Designing a minibinder against LptA

The site on LptA, a bacterial periplasmic protein that helps transport lipopolysaccharide, posed a mixed chemical problem. Its exposed strand edges offered backbone hydrogen bonds, while its aliphatic and aromatic side chains lay close to charged ones. A binder had to cover the greasy surface without stranding polar groups. Every structure and outcome here was computed, so even the plausible effects remain unmeasured predictions.

Target sequence: MTAAERRQPGRGTRAMRAGTSRRKGRCRWWWLPVLLVLVAATASAQEGGLTTHDSSLPIEVTADRLTVEQNNRVATFAGNVEAVQGELVLRADEVRVSYVFGEEQANPAQVIRRIEAEGNVVITTPQETAKAQRAVYDVAAGTIRLEGEVVLVRGENVVEGARLDIDLGAGRAVMVAGAESGARVRATFVPAKEESAER

Starting minibinder, 84 residues: MDEDEESEEEFEVYDFEKGRYIPVRVKIHRVGDTLILIVFIEGRPPFKFKIRPKSNGTLEIDMGGKSIDIDLLLQILEEILKRQ

The two are predicted to dock like this:
């Protein structure tokens, strides 16, 4: 049975109206206070980076102290916190885990909603090291946000900014400058020159 | 007589890595205000931690410096507290 769905052929490739140049002269178009630097993870051939992380793996945590607030459904790990998920290792002074049970669970296989790290945050993968003052891992959304003097190191390359947004589903990471005047993203790339000469 | 009560609970929790419910057995010892839990999960060494309940629903937990799968920990705590 063939249901011939008629198409709307109303969109030819009538795309372009070149030549409407408007003018003027606004070269000083606000260099924008927010400079976005795309840190492209070439993870298509490499595993173990921030953008290729498998968020479905178990999370194991070690800390000096654990407190659970039953009414708010928050578990707080404090003191020398280390959280491990696959090859991703997070270290921080404190980690708060928000969780759900029962009717509030959209997915019975998903207990943890959100993981928030605070203080001397260091995230390490085989490919990268990221440092920040705070991090938020939204497990359901598959996103990680680092804030507060963020430094991302991959090999000898360094990218610095106020915030790093990672979308695990898209495999994308974006470094953003702060909102204060004069804030900028800084990137230092080191060519692999000395290694080639040595061999 | 001290009320050093020993009890044992059995229930299931969801193991996200295996994608199924797994059985958990917990021995519970009460010593004063502290609950001492010894948790048995097939294929893992026994895990021990201490719980000191406080007012307002807050729990202080001592894991003895050991790591644990957060998903398992939270499910186990929820089940134990429902039965206490």
């Amino acid at each position: 049975m063939t249901a011939a769905e008629r198409r709307q052929p109303g969109r030819g490739t009538r795309a372009m109206r070149a030549g409407t140049s408007r003018r003027k002269g606004r070269c000083r178009w606000w260099w924008l206070p927010v400079l976005l630097v795309l840190v492209a993870a070439t993870a298509s051939a490499q595993e173990g980076g921030l953008t290729t992380h498998d968020s479905s793996l178990p999370i194991e945590v070690t800390a000096d102290r654990l407190t659970v607030e039953q009414n708010n459904r928050v578990a707080t790990f404090a003191g020398n916190v280390e959280a491990v998920q696959g090859e991703l290792v997070l270290r921080a002074d404190e980690v708060r885990v928000s969780y759900v049970f029962g009717e509030e669970q959209a997915n019975p296989a998903q207990v943890i909603r959100r993981i928030e790290a605070e203080g001397n945050v260091v995230i390490t993968t085989p490919q990268e090291t990221a440092k920040a003052q705070r991090a938020v891992y939204d497990v359901a959304a598959g996103t990680i946000r680092l804030e507060g003097e963020v430094v991302l190191v991959r090999g000898e390359n360094v990218v610095e900014g106020a915030r790093l947004d990672i979308d695990l589903g898209a495999g994308r990471a974006v470094m953003v400058a702060g909102a204060e005047s004069g804030a900028r993203v800084r990137a230092t790339f080191v060519p692999a020159k000395e290694e080639s000469a040595e061999r | 007589m001290d009320e050093d009560e020993e009890s044992e609970e059995e229930f299931e929790v969801y193991d996200f890595e295996k994608g199924r419910y797994i059985p958990v057995r917990v021995k519970i010892h009460r010593v004063g205000d502290t609950l001492i839990l010894i948790v048995f999960i097939e294929g893992r060494p026994p895990f021990k931690f201490k719980i000191r309940p406080k007012s307002n629903g807050t729990l202080e937990i001592d894991m003895g410096g050991k790591s644990i799968d957060i998903d398992l920990l939270l499910q186990i705590l929820e089940e134990i507290l429902k039965r206490q």

In the starting model, the binder's Leu59 and Ile61 paired as a strand with the target's Val68 and Leu66. Its Ile68 and Ile70 made backbone hydrogen bonds to the target's Val61 and Ile59, and its helix lay against the target's Tyr99, Phe101, Val111 and Ile112. Each candidate was built on the current lead and compared with it. Substitutions always refer to the binder.

1. Let's talk about G57H+E60L, which was predicted to hurt binding. The binder's loop residue His57 kept glycine's backbone hydrogen bond to the target's Gln70 and added contact with Asn71. On the binder strand, Glu60 had formed a salt bridge with the target's Arg65, whereas Leu60 only grazed the surface. Losing that charge pair may have been the cost, though neither substitution was tested alone.

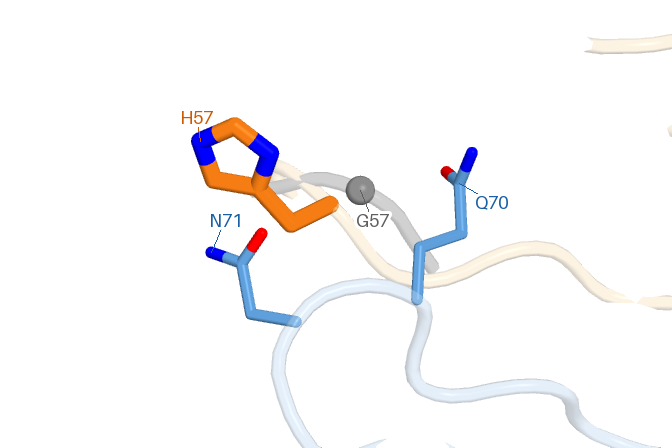
G57H beside the target's Gln70 and Asn71, with the old side chain in gray, the new one in orange and target residues in blue. Here and below, any dashes link polar atoms that lie close in one sampled model; only those that persist from model to model count as bonds in the text.

2. For I61V+I68L, the computed call was no real difference. The shorter Val61 on the binder strand still bonded to and rested on the target's Leu66, but no longer reached Val68. In the binder loop, Leu68 lost isoleucine's backbone bond to the target's Val61. These losses apparently mattered little, and the starting design remained the current lead.

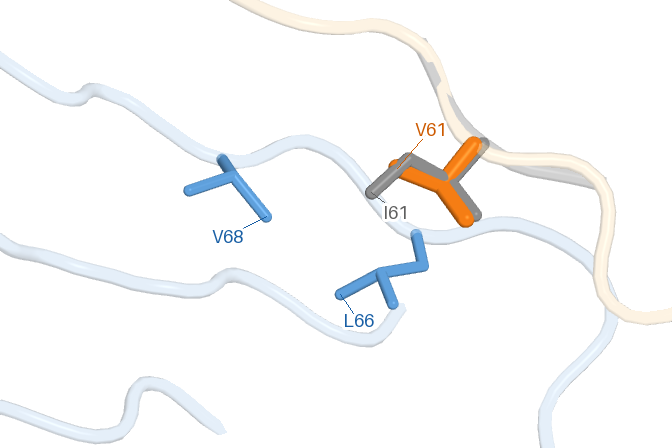
I61V with the target's Leu66 and Val68.

3. The predicted outcome of L74I+L77P was a large loss of binding. In the binder helix, Leu74 had covered the target's Tyr99 and Val111, while Leu77 had only brushed Val68. The candidate could not be placed reliably, leaving no new contacts to read. Proline breaks helical hydrogen bonding and isoleucine suits helices less well than leucine, so a disturbed helix was a plausible cause.

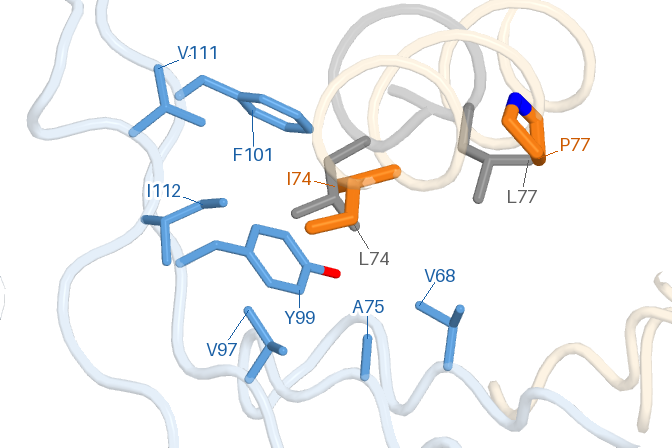
L74I+L77P with target residues including Val68, Tyr99 and Val111.

4. With L59F+L81S, the binder was expected to bind about equally well. Its strand residue Phe59 preserved the backbone bond to the target's Val68 but gave up leucine's contact with Gln70. The small Ser81 in the binder helix also largely withdrew from that glutamine, suggesting that packing there contributed little. The pair was not kept.

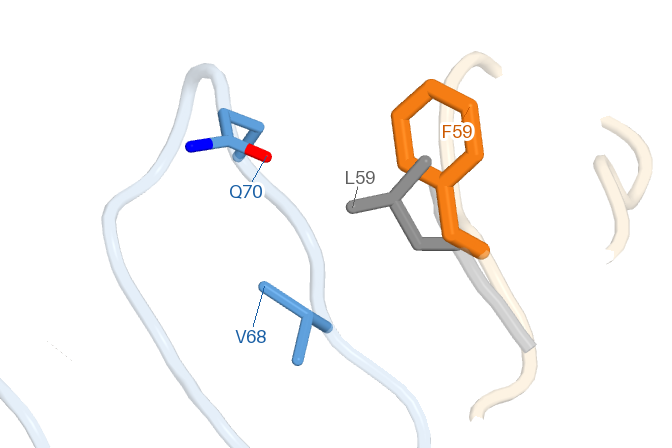
L59F with the target's Val68 and Gln70.

5. Modelled binding under S67R was improved. Serine in this binder loop had hydrogen-bonded to the target's Glu60. Arginine stretched across the target's Glu60, Val61, Thr62 and Val84 and formed a salt bridge with Glu82. A long chain with a positive tip probably suited this partly nonpolar, partly acidic surface. The candidate became the current lead.

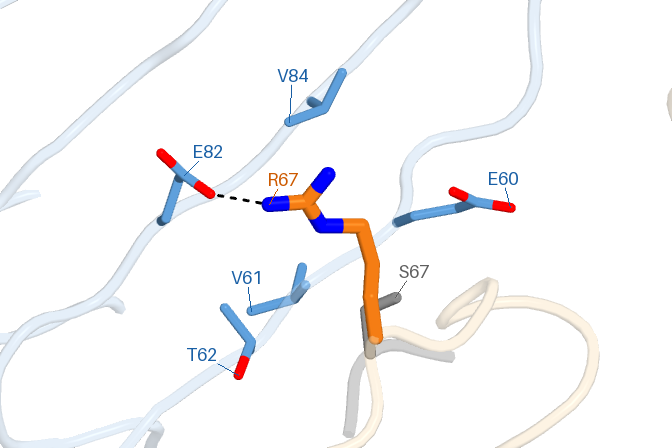
S67R with the target's Glu60, Val61, Thr62, Glu82 and Val84.

6. The pair F16M+L77H had a neutral predicted effect. The binder's loop residue Phe16 had lain along the target from Pro108 to Val111, whereas Met16 touched Ser56 instead. In the binder helix, His77 settled more fully on the target's Val68 than leucine had. Either the changes offset each other or neither mattered much, and the current lead stayed.

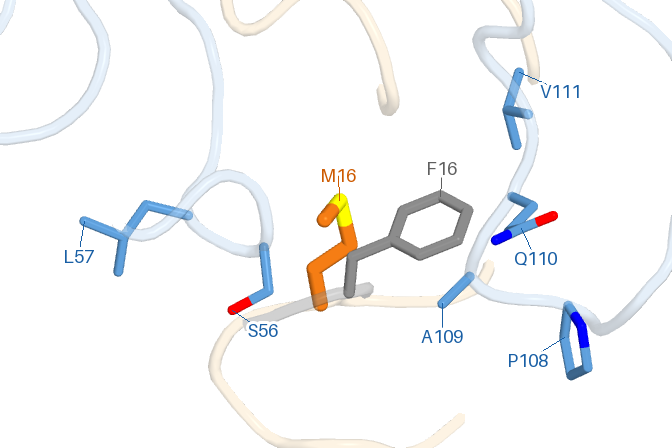
F16M with the target's Ser56, Leu57 and Pro108 to Val111.

7. Next came Y14V+I70Q, which was predicted to hurt binding badly. The binder's strand residue Tyr14 had rested on the target's Pro108, and Ile70, at the start of the binder helix, had nestled among the target's Ile59, Val61, Val97 and Ile112. No dependable bound arrangement emerged. Burying a polar amide in that greasy pocket was a likely penalty, although losing the tyrosine may have contributed.

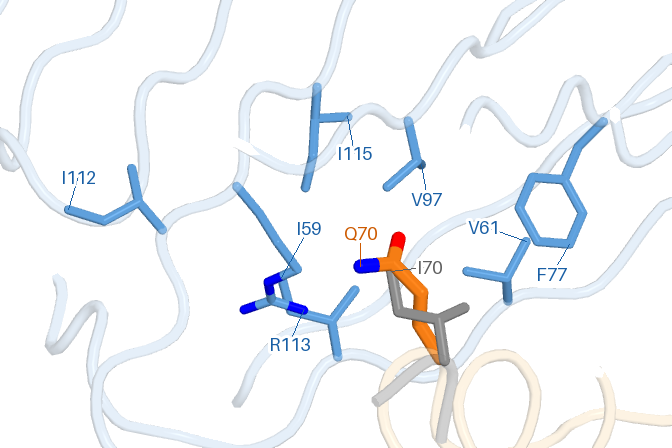
I70Q among target residues including Ile59, Val61, Phe77, Val97 and Ile112.

8. For I68R, the prediction was essentially no difference. Arginine in this binder loop made the same backbone hydrogen bond to the target's Val61 as isoleucine. An interaction through the main chain would explain why such different side chains fared alike. The substitution was not carried forward.

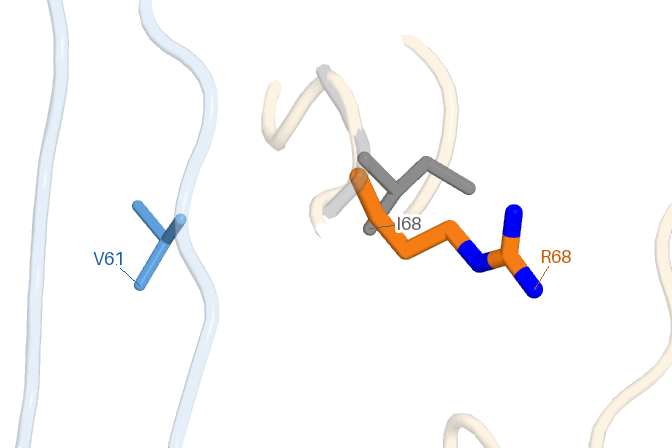
I68R with the target's Val61.

9. The computed outcome of G57L+E78R was a steep loss of binding. The binder's Leu57 made a backbone bond to the target's Gln70 and touched Asn71, where glycine in the current lead had only skimmed the surface. In the binder helix, Arg78 still met the target's Phe101, but replaced glutamate's salt bridge to Arg73 with a like charge. That reversal may have been costly, as may losing the flexible glycine, which was also replaced in candidate 1.

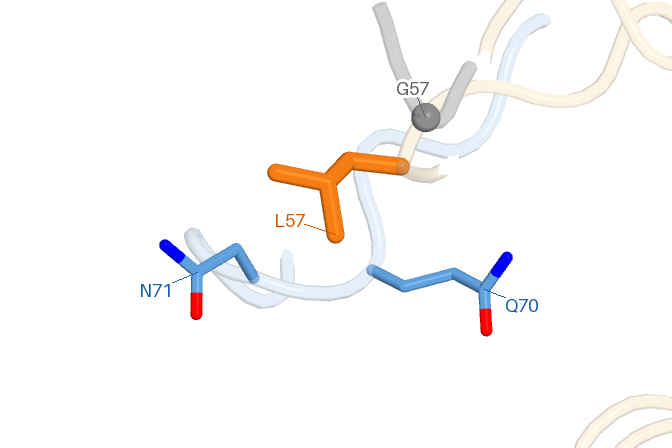
G57L with the target's Gln70 and Asn71.

10. Given I70V+D71Q, the binder was expected to bind better. Its Val70 kept the backbone bond to the target's Ile59 and stayed in the hydrophobic pocket, touching Phe77 in place of Val97. The binder's Gln71 lay against the target's Ile112, as aspartate had. Removing a charge beside a nonpolar surface may have helped, but the two effects could not be separated. Both substitutions entered the current lead.

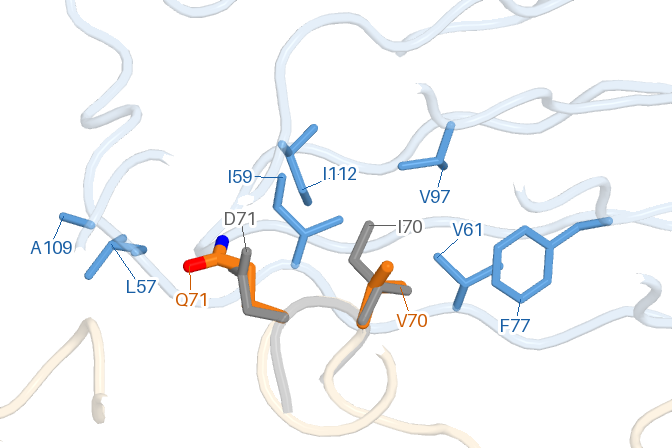
I70V+D71Q with target residues including Ile59, Val61, Phe77, Val97 and Ile112.

11. Predicted binding under E17Q was preserved. Glutamine in this binder loop leaned on the target's Pro58 just as glutamate had, suggesting that the contact did not need a charge. A salt bridge from the binder's Arg67 to the target's Glu60 disappeared without evident cost. The current lead was unchanged.

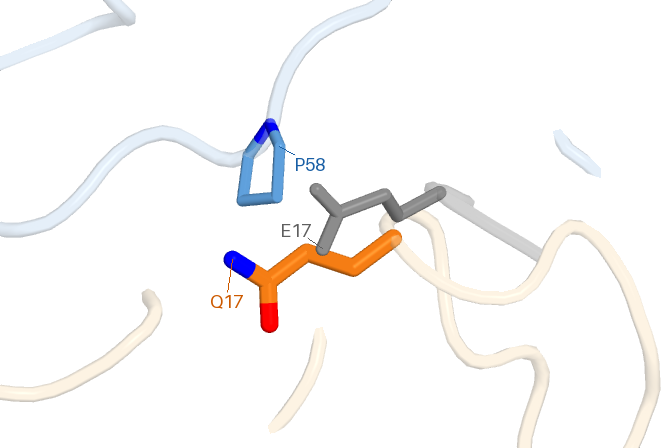
E17Q with the target's Pro58.

12. The modelled effect of D69V was neutral. Aspartate in the binder loop had hovered near the target's Pro58, Ile59 and Glu60, and valine made firmer contact with Glu60. Removing an acid near another acid might have seemed useful, but this position was probably too peripheral to matter. Asp69 stayed in the binder.

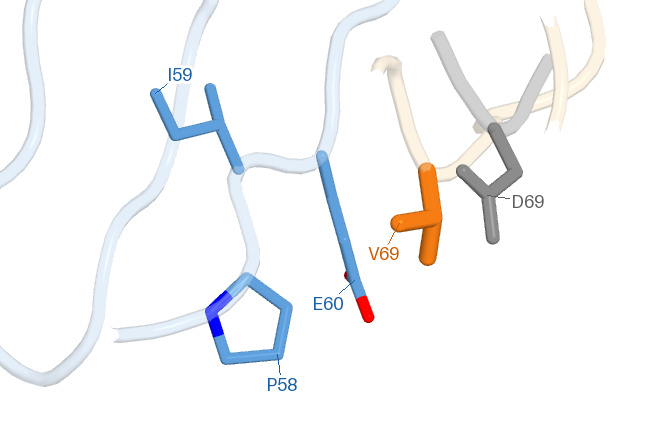
D69V with the target's Pro58, Ile59 and Glu60.

13. Consider V70L+L74F, which left predicted binding much the same. In the binder helix, Leu70 regained contact with the target's Val97, while Phe74 reached Ala75, Val97 and Ile112, kept Tyr99 and Val111, and left Phe101. The patch seemed to accept larger hydrophobic side chains without rewarding them, so neither was kept.

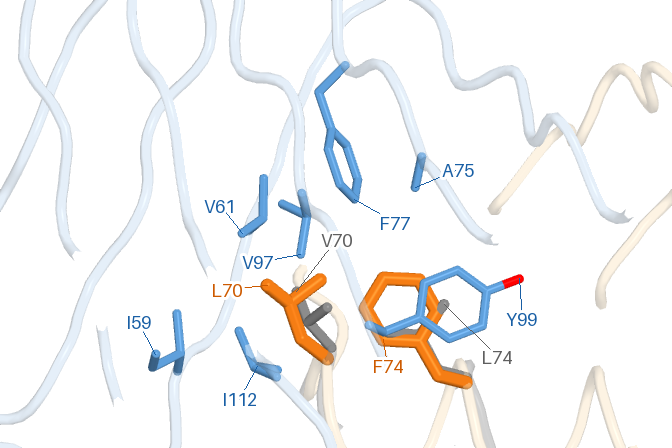
V70L+L74F with target residues including Ala75, Phe77, Val97, Tyr99 and Ile112.

14. For F16V+L77K, the computed call was better binding. The binder's Val16 kept phenylalanine's contact with the target's Ala109 and added Pro58. In the binder helix, Leu77 had scarcely met the target, but Lys77 hydrogen-bonded to the target's Tyr99. A snugger loop, the new polar bond or both could explain the gain. This became the current lead.

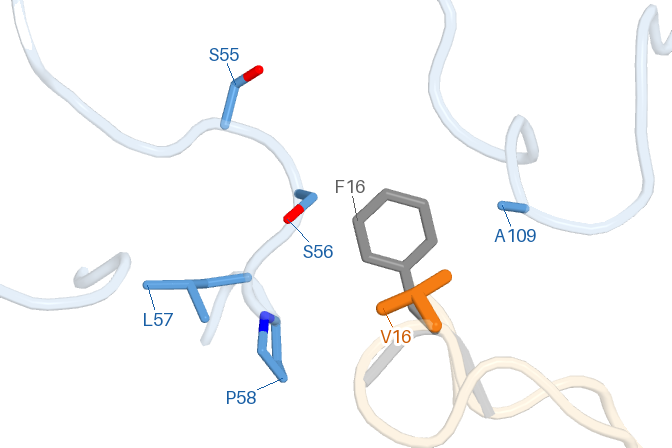
F16V with the target's Ser55 to Pro58 and Ala109.

15. The predicted outcome of L74Q+Q75F was a severe loss of binding. In the binder helix, Gln74 retained only Tyr99 of leucine's partners on the target, losing Phe101 and Val111. The binder's Gln75 had touched those same residues, but Phe75 found no stable contact, and Lys77 lost its hydrogen bond. Uncovering this hydrophobic patch probably drove the loss, and the current lead stood.

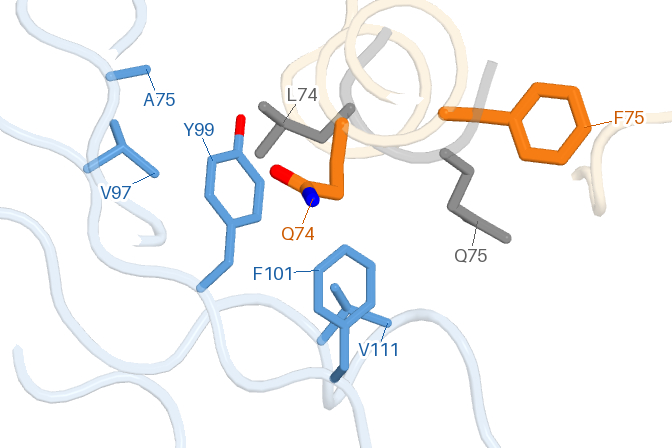
L74Q+Q75F with target residues including Tyr99, Phe101 and Val111.

16. With K77M+E78P, the binder was expected to bind worse. Its Met77 traded lysine's hydrogen bond to the target's Tyr99 for contact with Val68. The binder's Pro78 still touched the target's Phe101, but its Leu74 and Gln75 slipped off that ring. Proline may have distorted the helix, and the missing bond may have added to the cost. The pair was dropped.

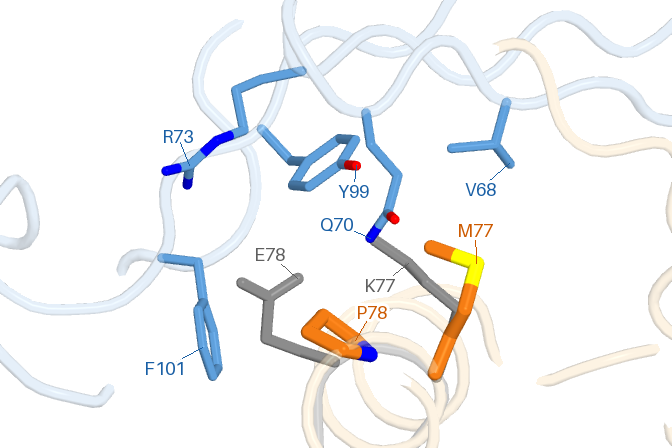
K77M+E78P with target residues including Val68, Tyr99 and Phe101.

17. The pair E17I+K66H had a neutral computed effect. The binder's Ile17 rested on the target's Pro58 as glutamate had, and its His66, like lysine, only grazed the target's Val61 and Thr62. Both loop positions appeared tolerant, and the current lead was retained.

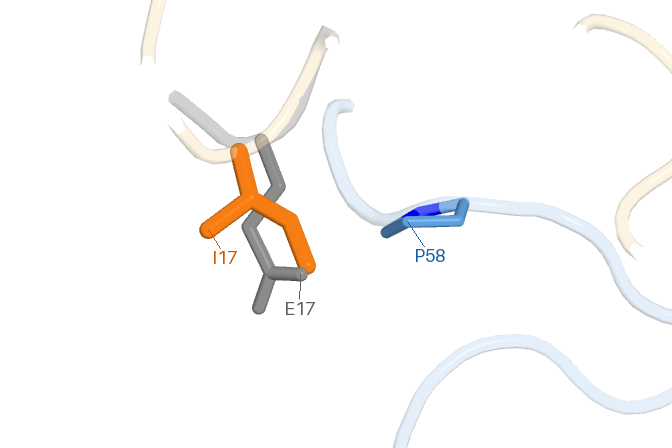
E17I with the target's Pro58.

The best design overall was candidate 14, carrying F16V+S67R+I70V+D71Q+L77K. Its interface was modelled with confidence, and its predicted binding was far better than that of the starting design.

Final sequence: MDEDEESEEEFEVYDVEKGRYIPVRVKIHRVGDTLILIVFIEGRPPFKFKIRPKSNGTLEIDMGGKRIDVQLLLQIKEEILKRQ

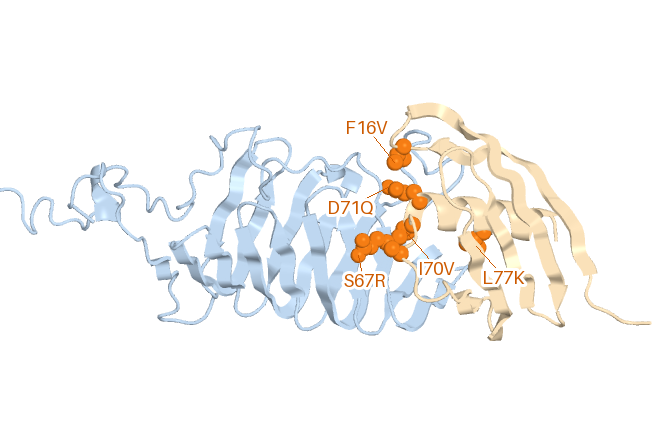
The whole final complex, with the target in pale blue, the binder in pale orange and side chains that differ from the start as orange spheres.

What the predictions favored for this target was backbone pairing around a hydrophobic center. Binder positions 59, 61, 68 and 70 supplied the main-chain bonds along the target's strands, with some freedom of side chain. Binder position 70 suited an aliphatic residue against the target's Val61, Phe77 and Ile112, while position 74 suited leucine or phenylalanine over the target's Tyr99 and Val111.

Around that center, the clearest predicted preference was for arginine at binder position 67, reaching the target's Glu82. The models also favored the binder's Val16, Gln71 and Lys77, the last bonding to the target's Tyr99, although each arrived in a pair. Binder positions 17, 66, 68 and 69 were indifferent to the substitutions tried.

The predictions argued against polar residues at binder positions 70 and 74, proline within the helix, bulky replacements for the binder's Gly57, and removing the binder acids that faced the target's Arg65 and Arg73. All of these warnings came from paired substitutions, so the blame on any single position remained an inference.